Client: The target is an Hpt domain-containing protein from Sphingopyxis: MSRDLRVAFIESARELADLMRRARCDANWLVAAERLKSLSATFGIIPLIQLAEEAMSGVPGDPVVLREINALVESID

The starting nanobody, numbered sequentially along its chain, is: DVQLQASGGGSVQAGGSLRLSCVASQNLLKILSPGWYRQVPGSQRERVALIVNGQIDYAGSVEGRFTISRDNAKNSIYLQMNNLKPEDSAVYYCRAIYYGPYWGQGTQVTVSS

In silico complex, binder last:
């Protein structure tokens, strides 16, 4: 992945994780998690696809999966 | 590839203790989210204990009874399970988040009343 594509991915992933953090209802959590899954699939980031899927199937607003997502996104930078 | 092997399961009476071990083939304990999950047949795998950036999270049902730890020199994570209850009976799996397969074979824990 080129440096420019990596920067764009990281910025987009951070925005989606922030939308999940700020979600005020289950539907907003699920939409943001689904978008994170799609973004991750586009860039081939398999562990982030898995975490997004866990967020979609688990308890909306789960702070543990959100902490895992943030840690993974920052490890890519 | 990362390979994870869990061990230490067995049968114990309620109130007893067990210690699970999980050995990683690489130094994955410096990567992401080493932890333990458990599964009863017919149910989804549930989170038991995780370490995320040095922060430990426990499921409410096990907090105060279970302790997760790691030994980086042995590439291992452990789950000390005290005051076991019949509802703790499950197959226990270790996990890490990184590239490749990150689920090990489970180890059965059976707690009799």
């Amino acid at each position: 992945m080129s440096r420019d594509l990596r920067v764009a991915f990281i910025e987009s992933a951070r925005e989606l994780a922030d939308l999940m953090r700020r979600a005020r209802c289950d539907a907003n959590w699920l939409v943001a998690a689904e978008r994170l899954k799609s973004l991750s699939a586009t860039f081939g980031i398999i562990p982030l696809i898995q975490l997004a899927e866990e967020a979609m199937s688990g308890v909306p607003g789960d702070p543990v999966v959100l902490r895992e997502i943030n840690a993974l996104v920052e490890s890519i930078d | 590839d990362v390979q994870l092997q869990a061990s230490g399961g067995g049968s114990v009476q309620a109130g007893g203790s067990l210690r699970l071990s999980c050995v990683a083939s690489q130094n994955l304990l410096k990567i992401l989210s080493p932890g333990w999950y458990r599964q009863v047949p017919g149910s989804q795998r549930e989170r038991v204990a995780l370490i995320v950036n040095g922060q430990i999270d426990y499921a409410g049902s096990v907090e105060g009874r279970f302790t997760i730890s790691r030994d980086n020199a042995k590439n291992s994570i452990y789950l000390q399970m005290n005051n076991l209850k019949p509802e703790d009976s499950a197959v226990y799996y270790c996990r890490a988040i990184y590239y490749g397969p990150y689920w090990g074979q489970g180890t059965q824990v059976t707690v009799s009343s």

Consultant: All structures and binding effects here are computed estimates, untested by experiment.

Client: What happens with V52Q and N53F in the nanobody's CDR2?

Consultant: This candidate ranks worse than the start, which remains the baseline. V52 rests against target R67 and E68, while N53 only grazes target A71. The mutant cannot be placed reliably, so its contacts are unknown, and neither mutation can be blamed alone.

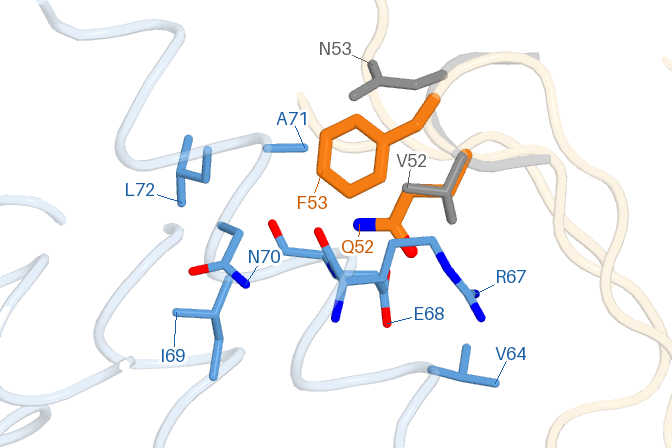
V52Q and N53F overlaid on the baseline near target R67, E68 and A71, with old side chains gray, new ones orange and target residues blue. Dashes in these pictures mark polar contacts in a single prediction; the text counts only contacts that most of the models share.

Client: And P101I, in CDR3?

Consultant: It ranks far better and becomes the baseline. P101 has no stable target contact, whereas I101 lies against target Q50 and L51 and hydrogen-bonds to Q50 through its backbone. Replacing proline frees a backbone NH and relaxes the loop's geometry, which may allow that bond, while isoleucine plausibly suits the nonpolar leucine.

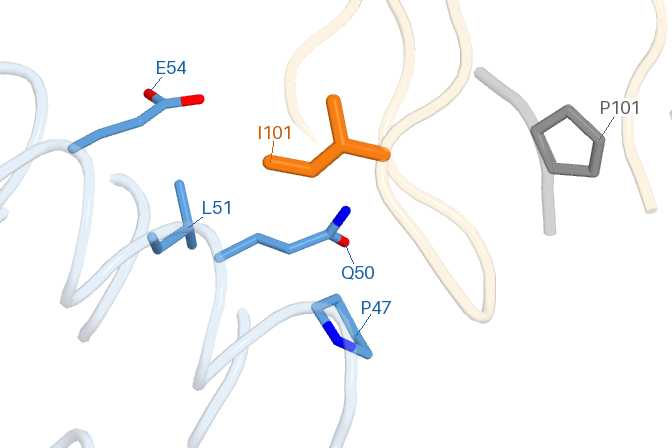
P101I near target Q50 and L51, with the old binder overlaid on the new model.

Client: What about L32R in CDR1 with R95L in CDR3?

Consultant: The pair is predicted to be very damaging. In the baseline, L32 contacts target L72, and R95 forms salt bridges with target E54 and E68. No dependable complex emerges for the mutant. Putting charge on a nonpolar contact or removing the bridges could each be responsible.

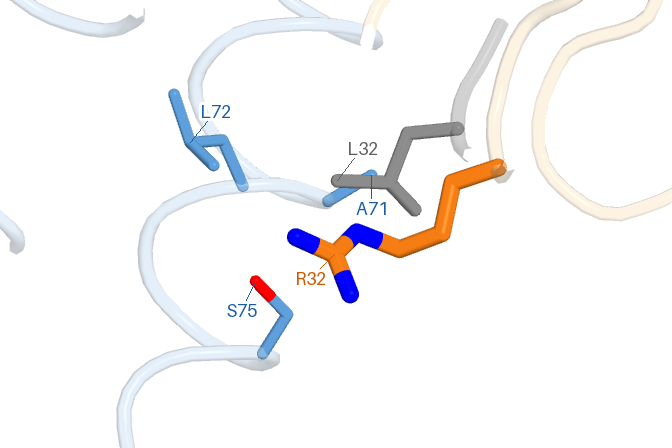
L32R overlaid on the baseline near target A71, L72 and S75.

Client: How does R95T fare alone?

Consultant: It ranks far worse, with no trustworthy binding arrangement. Threonine is short and neutral, so the likely cost is losing the salt bridges to target E54 and E68.

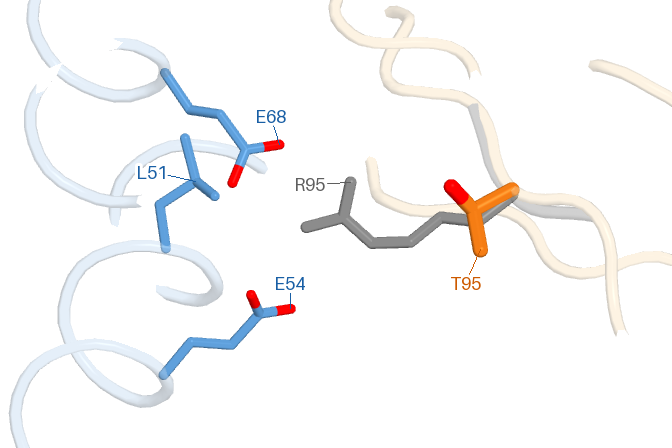
R95T overlaid on the baseline near target L51, E54 and E68.

Client: And L32V?

Consultant: The predicted effect is negative. Leucine sits against target L72, and the shorter valine touches both target A71 and L72. The contacts alone do not explain the decline, but the baseline keeps leucine.

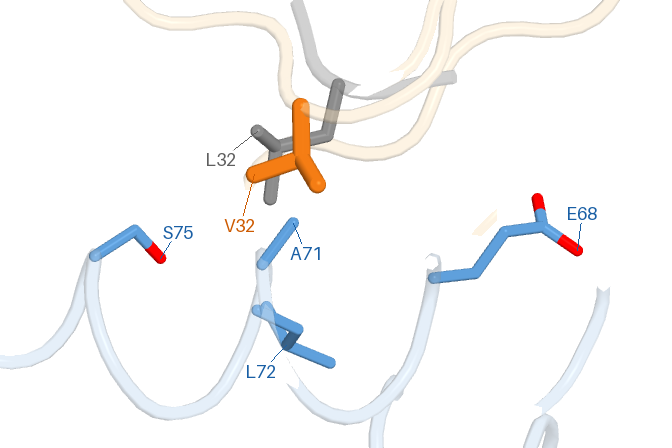
L32V beside target A71 and L72.

Client: What does I97W do in CDR3?

Consultant: It is predicted to be very harmful. I97 makes a hydrophobic contact with target L51, and with tryptophan the nanobody's placement becomes uncertain. The large ring system may simply not fit there.

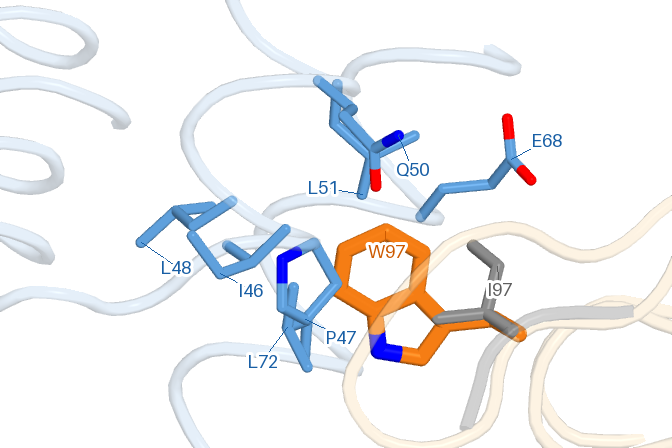
I97W overlaid on the baseline near target P47, Q50 and L51.

Client: Suppose CDR2 takes V52E and D57V together.

Consultant: That candidate ranks far worse and yields no reliable complex. V52 lies against target R67 and E68, while D57 touches target V64 and forms a salt bridge with R67. Valine cannot keep that bridge, and the new glutamate might be repelled by target E68, but the two effects cannot be separated.

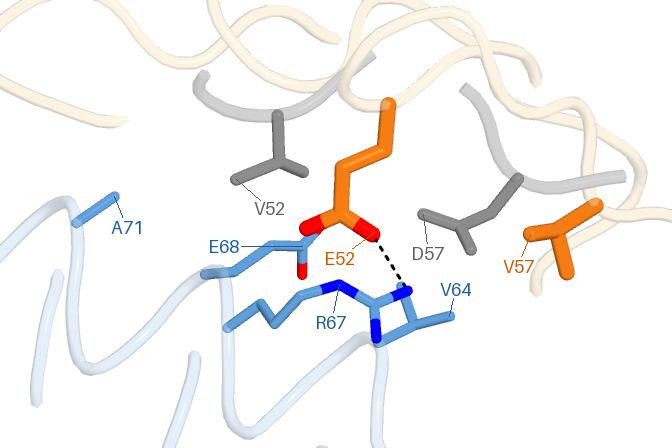
V52E and D57V near target V64, R67 and E68.

Client: What about R95K?

Consultant: The predicted effect is strongly negative. Lysine keeps the salt bridge to target E68 but loses the one to E54. Elsewhere, binder I97 gains contact with target P47, and binder Q55 loses its hydrogen bond to target R67. Positive charge alone seems insufficient; arginine's longer, forked side chain probably lets it span both glutamates.

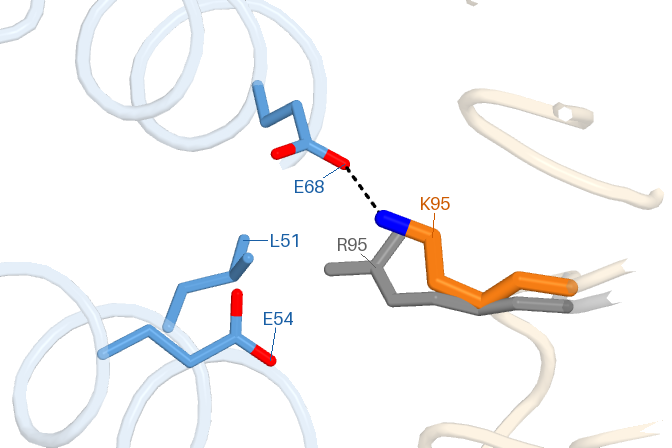
R95K near target L51, E54 and E68.

Client: And G100A, in CDR3?

Consultant: It is predicted to be helpful and joins P101I in the baseline. Glycine skims target P47 and Q50, and alanine adds only a faint touch on target I46. Such light contacts explain little, though alanine may steady the loop by limiting backbone flexibility.

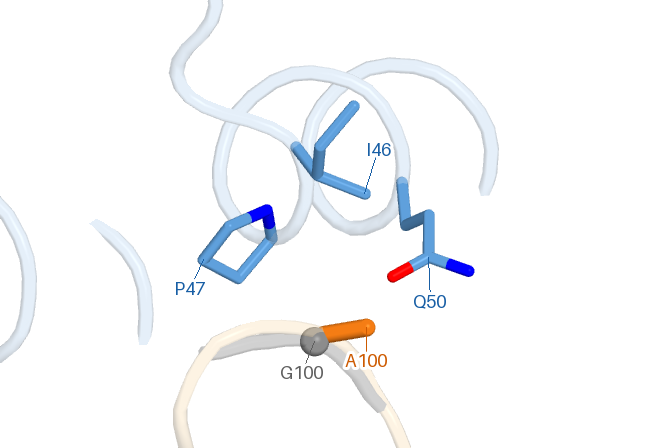
G100A beside target I46, P47 and Q50.

Client: How does I101N compare?

Consultant: It ranks far worse. Asparagine still touches target Q50 and hydrogen-bonds to it, but the contact with target L51 disappears. This suggests that isoleucine's nonpolar packing matters, beyond simply replacing proline.

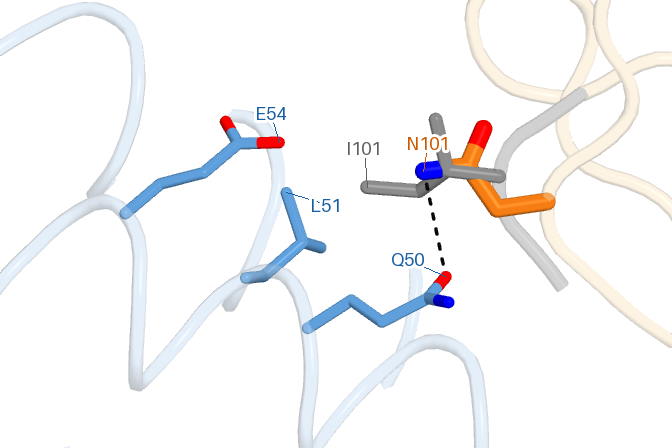
I101N near target Q50, L51 and E54.

Client: What happens with S33R in CDR1?

Consultant: This mutation is predicted to be highly damaging. The small serine nestles against target E68 and hydrogen-bonds to it. Arginine could in principle pair with a glutamate, but the mutant has no credible placement, perhaps because there is too little room.

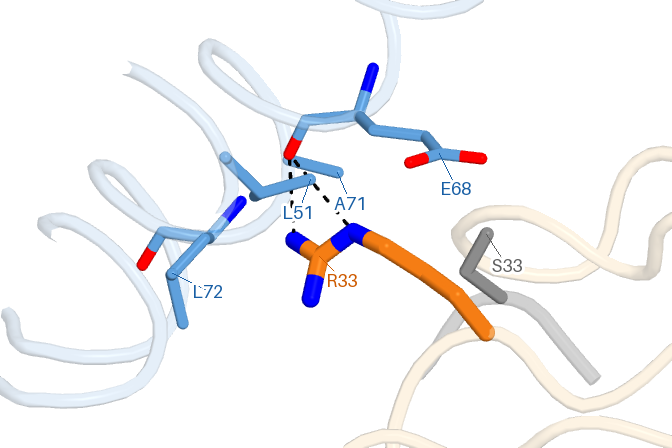
S33R near target E68, A71 and L72.

Client: And R95N?

Consultant: It ranks far worse, and its binding geometry is unresolved. Asparagine is polar, but presumably lacks both the charge and the reach to replace arginine between target E54 and E68.

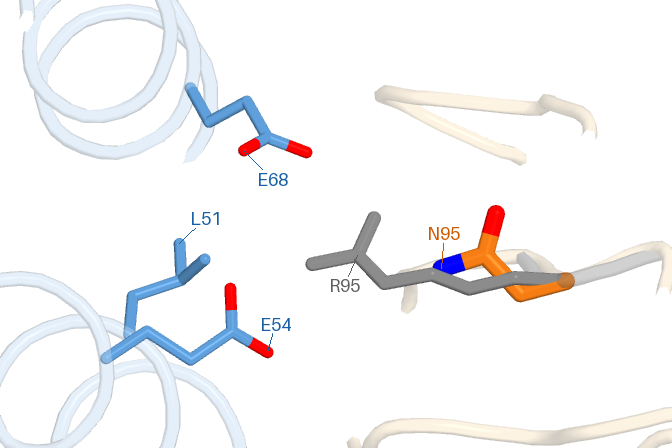
R95N overlaid on the baseline near target L51, E54 and E68.

Client: What does Q55W do in CDR2?

Consultant: It is predicted to be tolerated, with no real gain, and is not kept. Either side chain leans on target R67. Binder L50 loses its contact with target E68, and binder D57 its salt bridge to target R67, so that bridge may be dispensable in this setting.

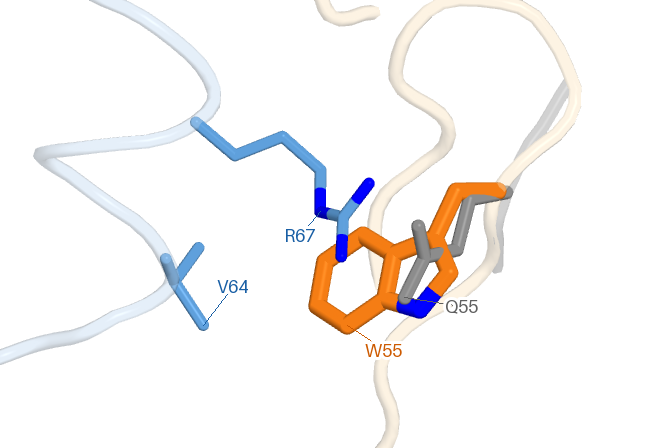
Q55W beside target V64 and R67.

Client: And Y99V, in CDR3?

Consultant: The predicted effect is neutral, so the baseline stands. Tyrosine and valine both merely brush target I46 and P47, suggesting that the aromatic ring contributes little.

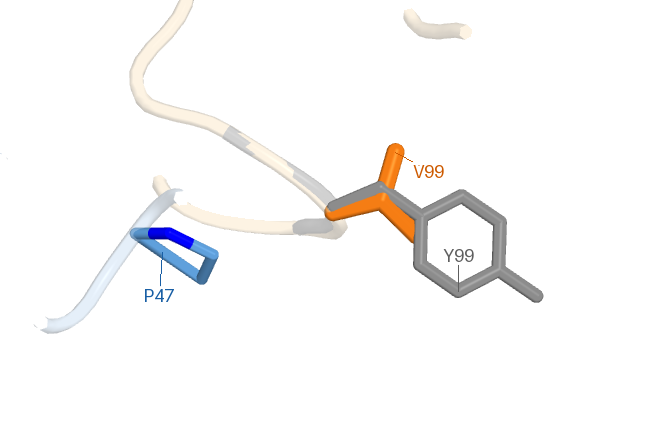
Y99V near target P47.

Client: What about V52I together with Y99H?

Consultant: The pair is predicted to be advantageous, and both mutations enter the baseline. I52 keeps valine's contacts with target R67 and E68, while H99 stays at the fringe of target I46 and P47. Isoleucine's extra carbon might fill space better, but the contact partners are unchanged and neither mutation can take the credit alone.

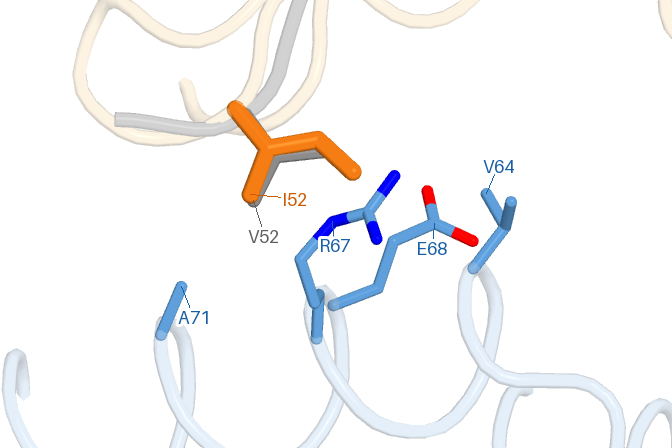
V52I near target V64, R67, E68 and A71.

Client: How does A100I fare?

Consultant: It ranks worse, so alanine stays. Isoleucine trades light touches on target I46, P47 and Q50 for firmer contact with I46 alone. Its branched bulk may suit this loop less well than a methyl group.

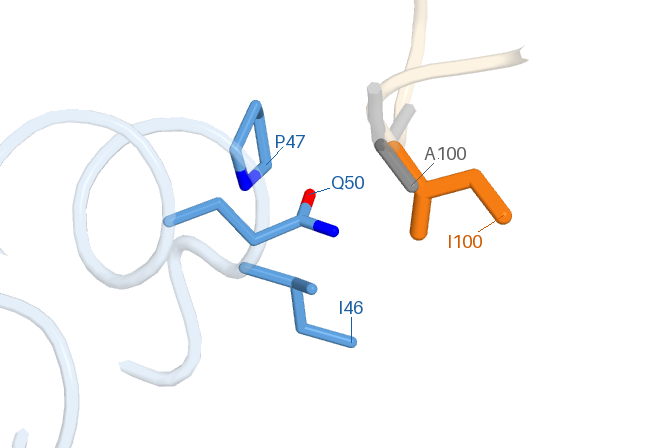
A100I beside target I46, P47 and Q50.

Client: And L50R in CDR2, combined with R95H?

Consultant: Together they are predicted to be very harmful. L50 lightly touches target V64 and E68, and R95 bridges target E54 and E68; the mutant's model is too uncertain to assign contacts. Given the other replacements of R95, histidine could account for the drop, leaving the effect of L50R unknown.

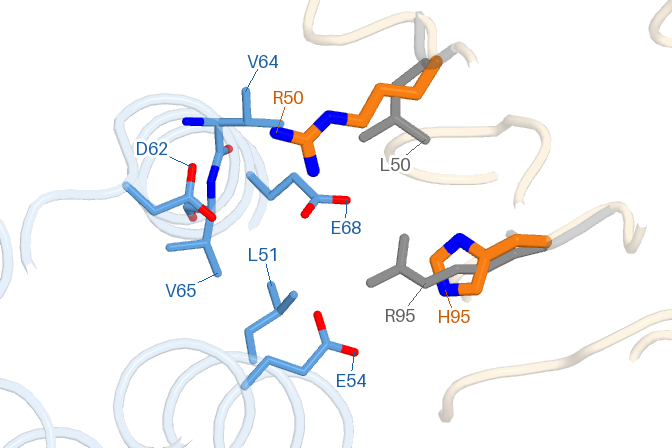
L50R and R95H overlaid on the baseline near target E54, V64 and E68.

Client: What does N53R do?

Consultant: It is predicted to be harmless, ranking about level with the baseline, and is not adopted. Arginine settles against target A71, which asparagine hardly reaches, but the closer contact brings no evident benefit.

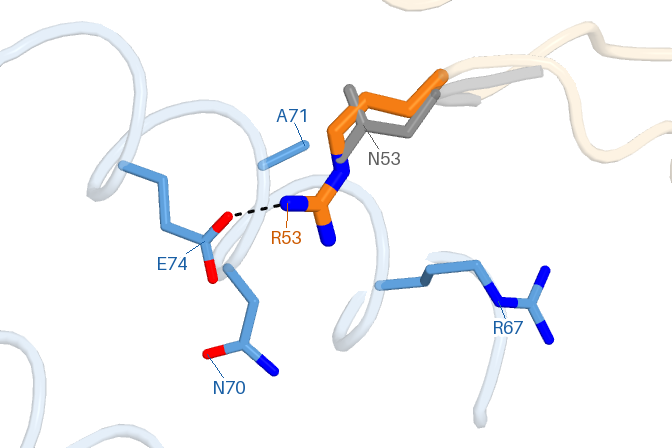
N53R near target R67, N70, A71 and E74.

Client: Which design is best overall?

Consultant: The one carrying V52I, Y99H, G100A and P101I. It ranks far better than the start, and its interface is predicted with confidence. Its sequence is: DVQLQASGGGSVQAGGSLRLSCVASQNLLKILSPGWYRQVPGSQRERVALIINGQIDYAGSVEGRFTISRDNAKNSIYLQMNNLKPEDSAVYYCRAIYHAIYWGQGTQVTVSS

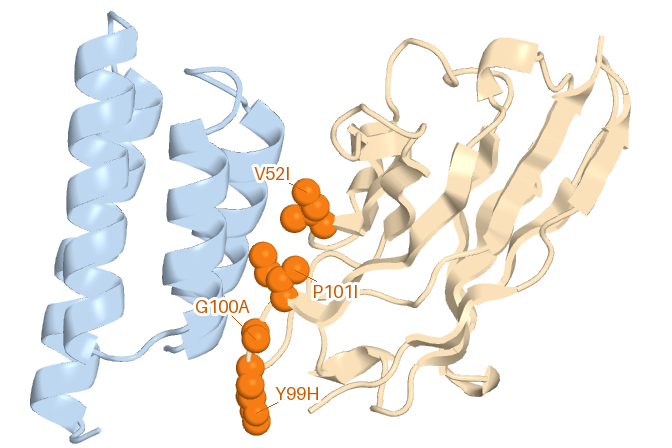
The final complex, with the target pale blue, the binder pale orange and the side chains that differ from the start as orange spheres.

Client: So what does this target want from a binder?

Consultant: The predictions favor arginine at binder position 95, bridging target E54 and E68, with aliphatic side chains on the surrounding helical surface. Binder I97 and I101 cover target L51, with the backbone of I101 also hydrogen-bonding to target Q50. Binder L32 meets target L72, and binder I52 lies along target R67 and E68.

Polar contacts complete the modeled interface: binder S33 hydrogen-bonds to target E68, binder D57 pairs with target R67, and the nanobody's framework R47, which no candidate changes, pairs with target D62. At the edge, binder position 100 does best with alanine, while 53, 55 and 99 tolerate some variation.

The predictions argue against replacing binder R95, even with lysine, putting bulky residues at 33, 97 or 100, shortening L32, or making 101 polar. Polar residues at binder position 52 also look unfavorable, though that evidence comes only from paired mutations.